# Substitutions in a minibinder against a sigma factor domain

The starting design is a 63-residue, three-helix minibinder: MSEEEEEEEAFRRLLERAREMRRELDGDDDDDEELEEYVRSQFDYFYSSGPVGAFFALILAFL

Its target is an RNA polymerase sigma factor 70 region 4 type 2 domain-containing protein from Eubacteriales: MKKDDLEQIYKTYYHEIYLYALSLCKNTLEAEEITSDTFYKALLCAELQNESIKYWLLRVCKNIFIDQARQKKRRPVTPLEDIGSPSYDNVLERMIQNEDAKVLYHCILQLPDRYRELIYMFYFMNYSLKEIAHFTCQSTGTTRTALCRSRDKLRSILEREGYYEFP

Here is the predicted structure of the unmutated complex.
């Protein structure tokens, strides 16, 4: 892969891959590390351009996350390490000034991992149902049902937090 | 480009996405005028959080 091609790929996809990493790990420091590792692997594996670069990058990103999650299960991090780590900024949360938006964001963080991933892909990353279905190797019908369940769960969480005035 | 022009462009992009989402979730028969009014009100409310706030307008429109 030419260096100029990788720079264009990085500029085109950085924010999208970062948002996807956030959907998986909910921790900005971890998401930044996974994003960097994703593009580092793209630099090393230039011969793997036979499919859509977007979907390939997303797959690499998810595989890095899965590998890290497996390592955490085999070698769990102690709660004191998480508590005692330096405070790191949640860049997305700091950008949110509206109090209702902060509540909605925190409710999204309470979703089960699969549902949160679907909400990010559909709402934040602007993916169509067909694109999500393609990435997850599932039918569009299955994807629509899962997204519907994700929305229902988010509605339940929002109602518990006092947000019962949705149109 | 002025800040007002950037904001209006952001709204138009958000509205186009909302129309696509309506089509995918509910089909093609929606009233675009009512959707536009609703999306505008949510966009204006959340835009104080910058461009990120616009995505929250979409979530509320389609819950």
């Amino acid at each position: 892969m030419k260096k100029d091609d990788l720079e264009q790929i990085y500029k085109t996809y950085y924010h999208e891959i970062y948002l996807y990493a956030l959907s998986l790990c909910k921790n900005t420091l971890e998401a930044e590390e996974i994003t960097s590792d994703t593009f580092y692997k793209a630099l090393l594996c230039a011969e793997l351009q036979n499919e859509s670069i977007k979907y390939w990058l997303l797959r690499v990103c998810k595989n890095i996350f899965i590998d890290q999650a497996r390592q955490k299960k085999r070698r769990p991090v102690t709660p004191l390490e998480d508590i005692g780590s330096p405070s790191y900024d949640n860049v997305l949360e700091r950008m949110i000034q509206n109090e209702d938006a902060k509540v909605l964001y925190h409710c999204i963080l309470q979703l089960p991992d699969r549902y949160r991933e679907l909400i990010y892909m559909f709402y934040f990353m602007n993916y169509s149902l067909k694109e999500i279905a393609h990435f997850t190797c599932q039918s569009t019908g299955t994807t629509r049902t899962a997204l519907c369940r994700s929305r229902d769960k988010l509605r339940s969480i929002l109602e518990r937090e006092g947000y019962y005035e949705f149109p | 480009m002025s800040e007002e022009e950037e904001e209006e462009e952001a709204f138009r992009r958000l509205l186009e996405r909302a129309r696509e989402m309506r089509r995918e979730l509910d089909g093609d028969d929606d009233d675009d005028e009512e959707l536009e009014e609703y999306v505008r009100s949510q966009f204006d409310y959340f835009y104080s959080s910058g461009p990120v706030g616009a995505f929250f307008a979409l979530i509320l429109a389609f819950l």

All structures and binding outcomes here are computed, not measured.

Binder helix 1 lays M21 and L25 against target F122, while helix 2 meets target N98 and D100. Helix 3 covers a hydrophobic surface including target L104, Y123 and F124, and the binder's last residue rests by target R151 and R155. Each variant is compared with the parent sequence, the best design so far.

## 1. Y45R and F62L

Is this pair positive, negative or null for affinity?

Prediction: Positive, most likely. Y45 hydrogen-bonds to target N98 and D100; arginine instead forms salt bridges with target D100 and E165. Leucine at 62 still touches target Y123, and binder D26 gains a salt bridge to target R151. Charge pairing plausibly helps, though neither substitution is isolated. Both are kept.

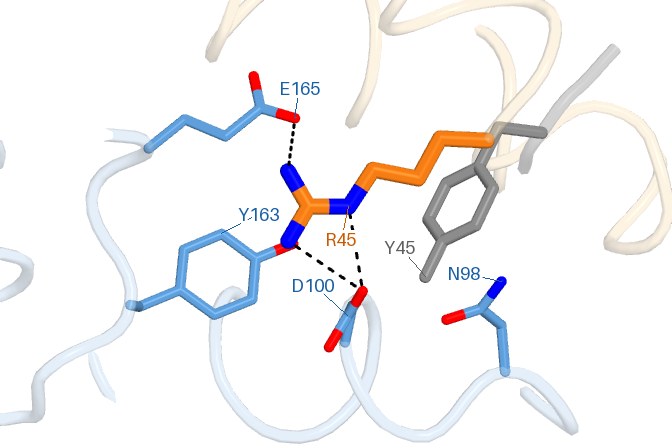
Y45R (old side chain grey, new orange) with target N98, D100, Y163 and E165 (blue). These views use one predicted model apiece and draw its polar contacts as dashes; the discussion ignores those that don't recur across predictions.

## 2. F56V and I59T

Would you estimate that these improve, impair or maintain binding?

Prediction: They likely maintain it. Valine gives up F56's packing against target I96, A101, L104 and Y105. Threonine loses I59's contact with target Y123 and only grazes L104. The contacts do not explain this tolerance. The parent sequence stands.

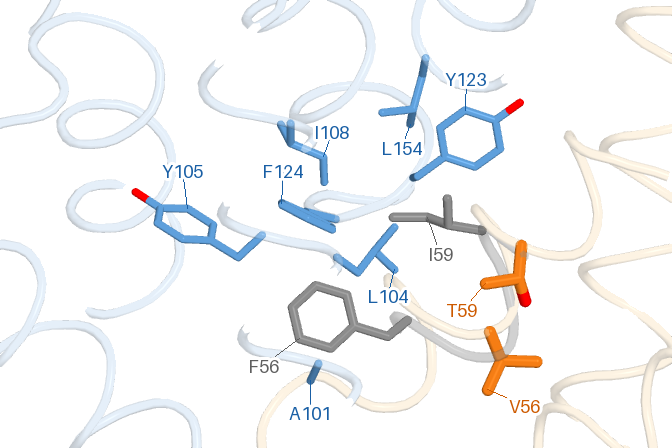
F56V and I59T with target A101, L104, Y105 and Y123.

## 3. S49H and I59W

Do these favour binding or disfavour it?

Prediction: They disfavour it. Histidine settles against target N98, which serine only brushes. Position 59 trades target Y123 for I108 and F124, and binder L62 loses its backbone hydrogen bond to target R151. Tryptophan may be too bulky, but histidine could share the blame. Neither is kept.

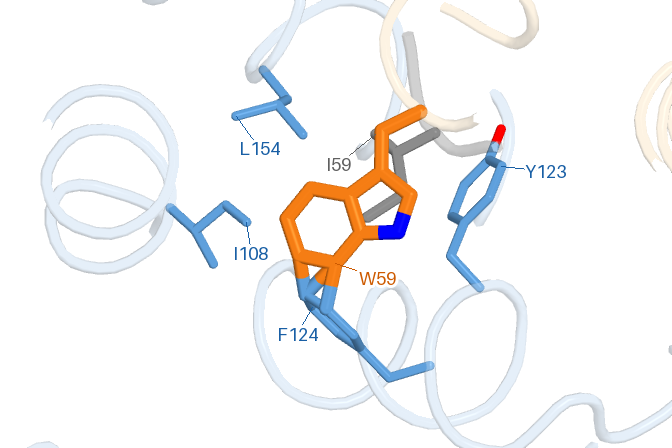
I59W with target I108, Y123 and F124.

## 4. L63E

How does L63E rate for affinity: positive, negative or null?

Prediction: Strongly negative, most likely. Leucine lies against target R151 and R155, its backbone hydrogen-bonded to R155. With glutamate, the binder cannot be placed reliably, so any explanation is uncertain. Nearby arginines evidently do not guarantee that an acid fits. Leucine stays.

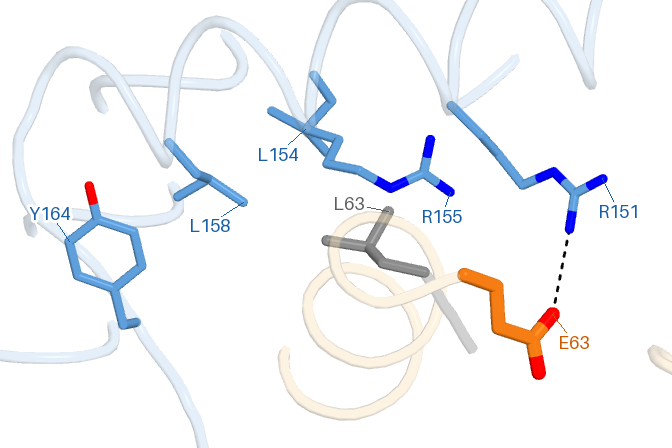
L63E with target R151, L154 and R155.

## 5. I59A and L63Q

Should these improve, impair or maintain binding?

Prediction: They likely impair it. The binder shifts: position 59 leaves target Y123 for F166, and position 63 leaves target R151 and R155 to skim F166 and P167. Removing two large hydrophobic side chains may unseat the helix end. Both substitutions are dropped.

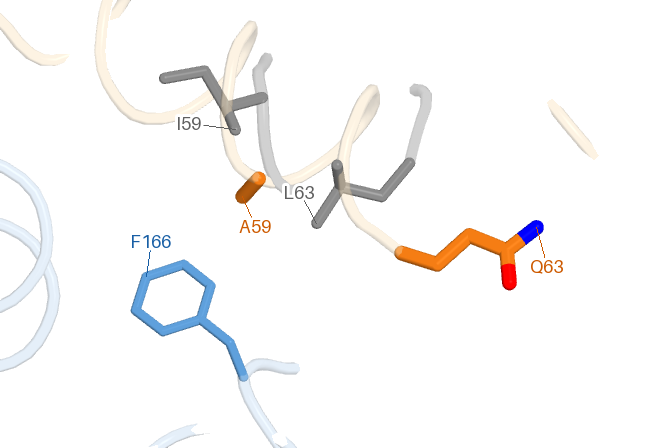
I59A and L63Q with target F166, the old binder overlaid on the new pose.

## 6. Q42D, F56R and L58F

Is binding favoured or disfavoured?

Prediction: Disfavoured. Aspartate loses Q42's hydrogen bond to target E165, arginine abandons F56's hydrophobic patch, and position 58 grazes target L104 instead of Y123 as the binder moves. An acid near an acid, or a charge facing a nonpolar surface, could be responsible. None is kept.

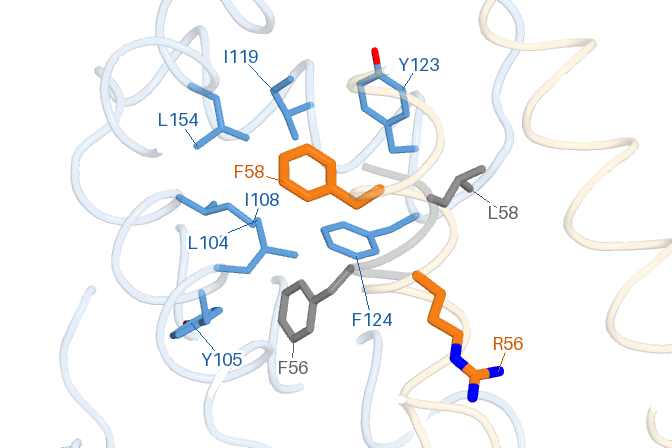
F56R and L58F with target L104, Y105 and Y123.

## 7. Y38R

Is Y38R positive, negative or null for affinity?

Prediction: Positive, most likely. In the parent sequence, Y38 no longer has a stable partner, and arginine only brushes target P167. Binder V52 gains contact with target L19, while binder L62 loses its bond to target R151. These changes offer no clear explanation. R38 is carried forward.

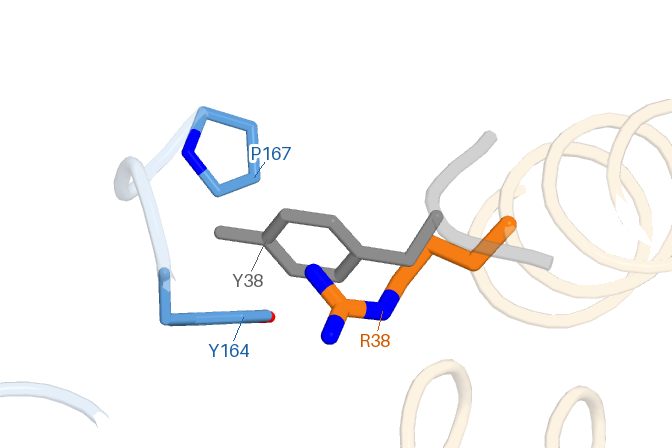
Y38R with target Y164 and P167.

## 8. F55A and I59V

What is your estimate: is binding improved, impaired or maintained?

Prediction: Likely improved. F55 touches target I108, Y120, Y123 and F124; alanine retains only F124. Valine keeps I59's contact with target Y123 and adds L104, and binder L62 regains its bond to target R151. Smaller side chains may seat helix 3 better. Both join the parent sequence.

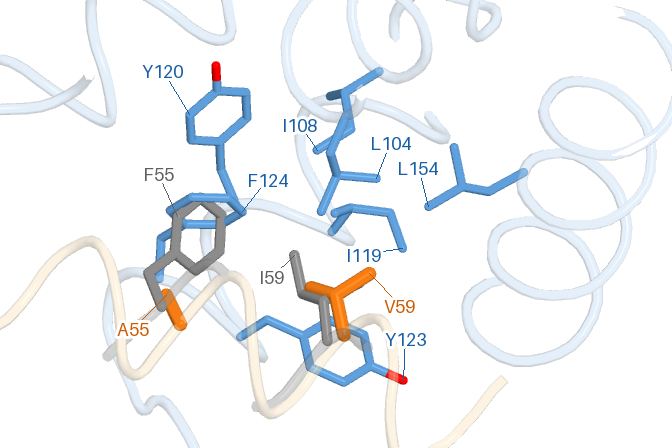
F55A and I59V with target L104, Y123 and F124.

## 9. A61F

Does A61F favour binding or disfavour it?

Prediction: It strongly disfavours it. Neither residue makes lasting contact with the target, and binder V52's loss of target M95 hardly explains so large a drop. The ring might disturb the binder's own packing. Alanine stays.

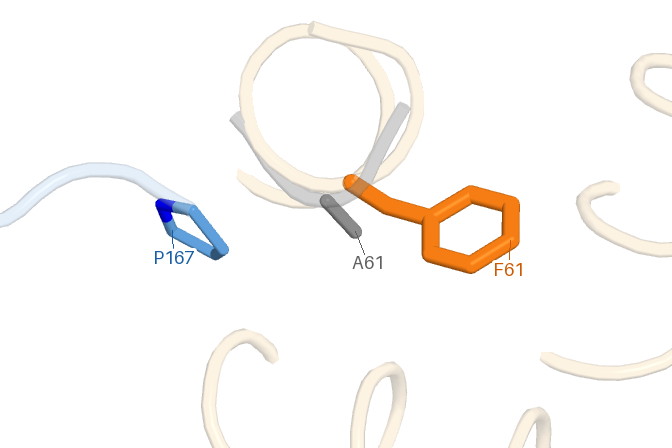
A61F with target P167.

## 10. S48D and L63Q

How do these rate for affinity: positive, negative or null?

Prediction: Null, most likely. Aspartate just reaches target N98, where serine has no regular partner. Glutamine loses leucine's packing against target R151 but preserves the backbone hydrogen bond to R155, which may suffice. The parent sequence is unchanged.

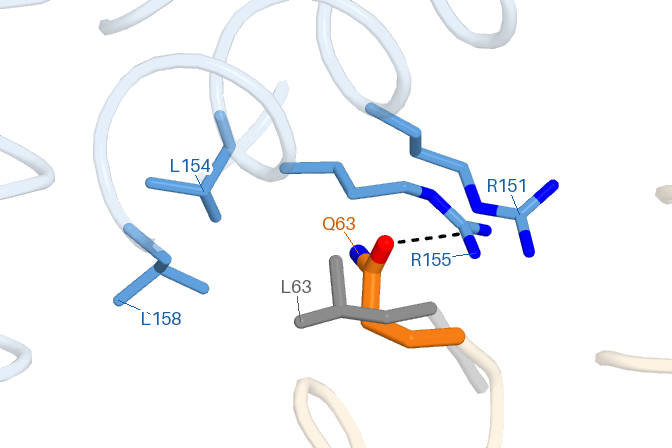
L63Q with target R151, L154 and R155.

## 11. F56P and L63Q

Would you expect these to improve, impair or maintain binding?

Prediction: They likely impair it severely. F56's hydrophobic contacts vanish, the binder shifts, and position 63 slips from target R151 and R155 towards F166 and P167. Proline lacks the backbone NH that helices rely on, so it probably distorts helix 3. The variant is discarded.

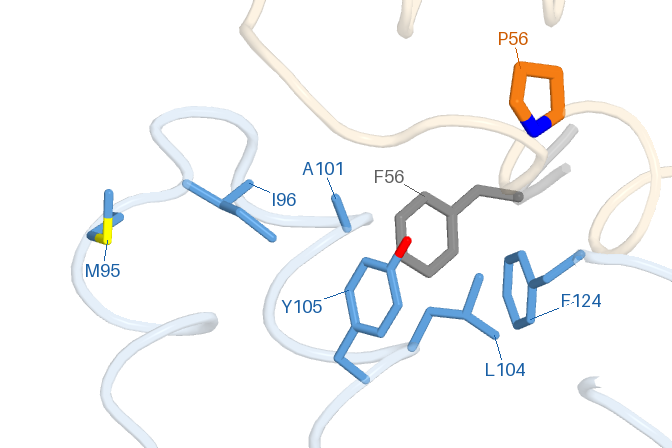
F56P with target I96, A101, L104, Y105 and F124.

## 12. R38K and L60V

Does this pair favour binding or disfavour it?

Prediction: Neither, it seems. Lysine loses R38's contact with target P167, and position 60 exchanges target L104 for F166. Preserving the charge at one site and hydrophobicity at the other may explain the tolerance. The parent sequence stands.

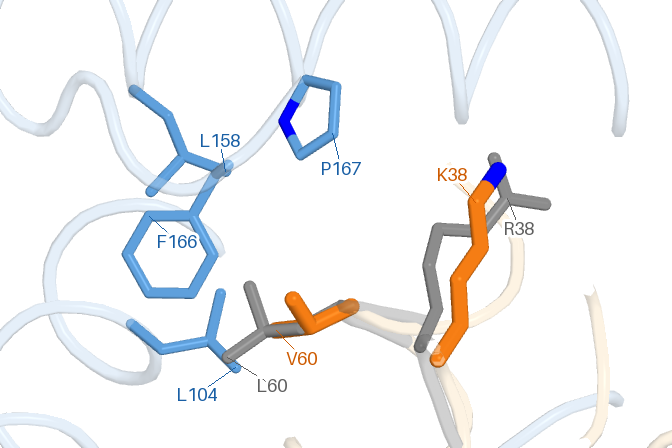
R38K and L60V with target L104, F166 and P167.

## 13. E24V and R38M

Is the effect on affinity positive, negative or null?

Prediction: Null, most likely. Valine loses E24's contact with target S128 and hydrogen bond to L129, yet still touches target F122 and L129 and bonds to R144 through its backbone. Methionine, like arginine, rests against target P167. Neither charge appears essential. The variant is not adopted.

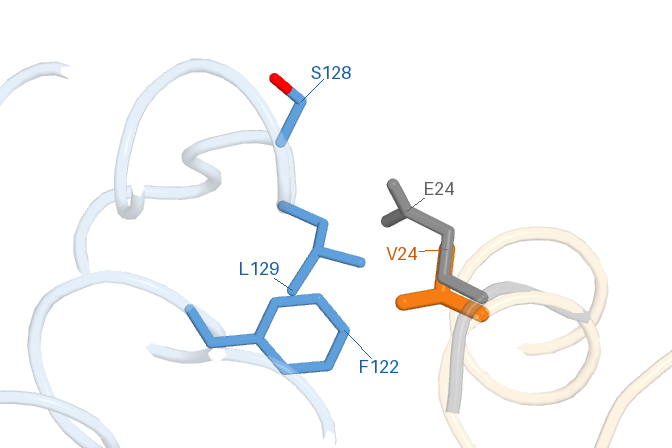
E24V with target F122, S128 and L129.

## 14. L63Q

Does L63Q alone improve, impair or maintain binding?

Prediction: It likely maintains it. Packing against target R151 goes, while the backbone bond to target R155 survives. This points to I59A and F56P as the likelier problems in variants 5 and 11, although variant 5 has a different parent sequence. Leucine stays.

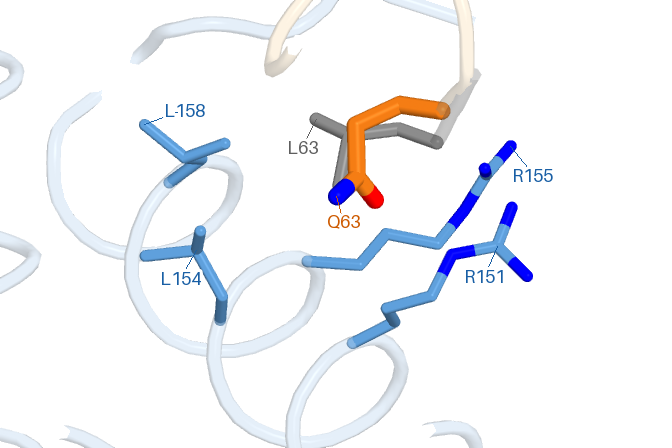
L63Q with target R151, R155 and L158.

## 15. E20R, P51L and L63Q

Does this combination favour binding or disfavour it?

Prediction: It favours it. E20 and P51 have no stable target partners, whereas arginine hydrogen-bonds to target N126 and leucine grazes target H15. Binder R17 switches from target N126 to the backbone of Y123. Glutamine keeps the backbone bond and lies against target R155 and F166 rather than R151. Since L63Q alone is neutral, the gain probably needs at least one of the others. All three are kept.

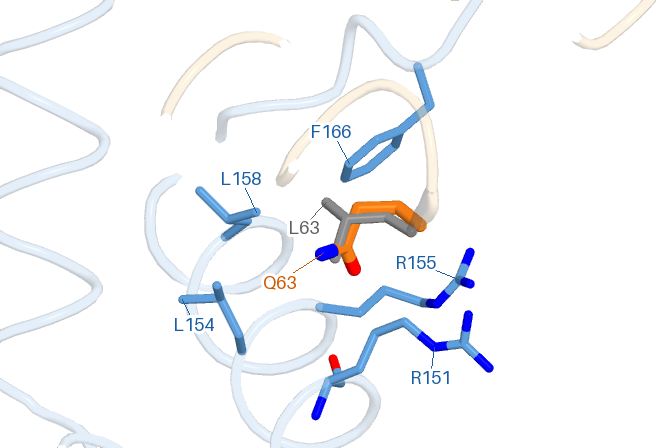
L63Q with target R151, R155 and F166.

## 16. S48D and A61F

Would you rate these positive, negative or null for affinity?

Prediction: Strongly negative, most likely. Aspartate adds a faint contact with target N98, and position 61 stays clear of the target. Variants 9 and 10 suggest that A61F is responsible. Neither is kept.

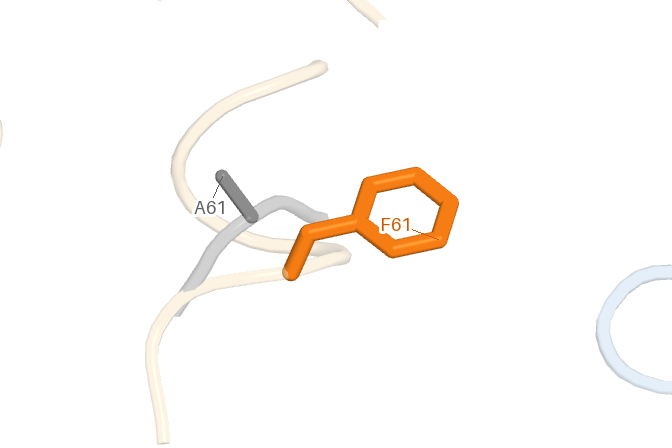
A61F, with no target residue near enough to draw.

## 17. L35F, A55F and A61F

Do you estimate that these improve, impair or maintain binding?

Prediction: They likely impair it greatly. Position 35 remains without a target partner. The binder shifts, moving position 55 from target F124 onto I96, L104 and Y105, while binder F56 loses target A101 and L104. Position 61 now reaches target Y123. A61F is again suspect, though the other rings may contribute. The parent sequence stands.

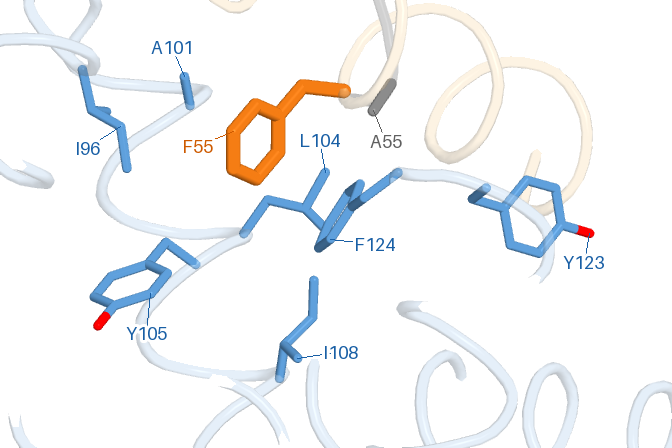
A55F with target I96, L104, Y105 and F124.

## What the target wants

Variant 15 is the best design, predicted to bind far better than the start. It carries E20R, Y38R, Y45R, P51L, F55A, I59V, F62L and L63Q: MSEEEEEEEAFRRLLERARRMRRELDGDDDDDEELEERVRSQFDRFYSSGLVGAAFALVLALQ

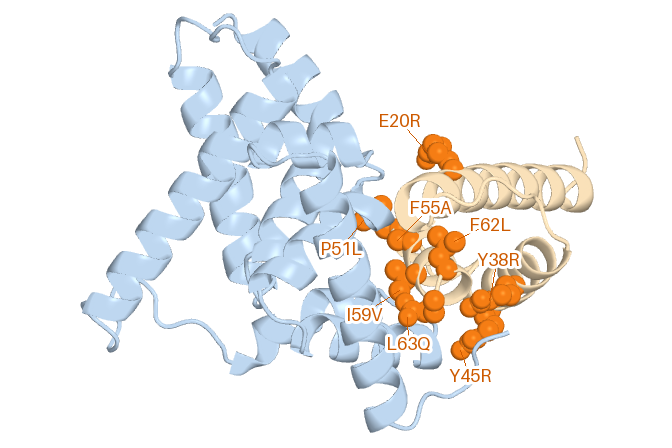
The final complex, with the target pale blue, the binder pale orange and substituted side chains as orange spheres.

The predictions favour a hydrophobic helix 3 face of moderate bulk. Binder V52, A55, F56, V59, L60 and L62 cover target A101, L104, Y123 and F124, while M21 and L25 on helix 1 cover target F122.

Around this core, they favour complementary polar groups: binder R45 with target D100, binder D26 with target R151, and binder R20 with target N126. The backbone at binder positions 62 and 63 engages target R151 and R155, with leucine or glutamine acceptable at 63. Arginine is preferred to tyrosine at 38, for unclear reasons.

The clearest things to avoid are phenylalanine at 61 and glutamate at 63. Combined substitutions also argue against proline or arginine at 56, where valine is tolerated, and against tryptophan or alanine at 59, where mid-sized side chains fare best.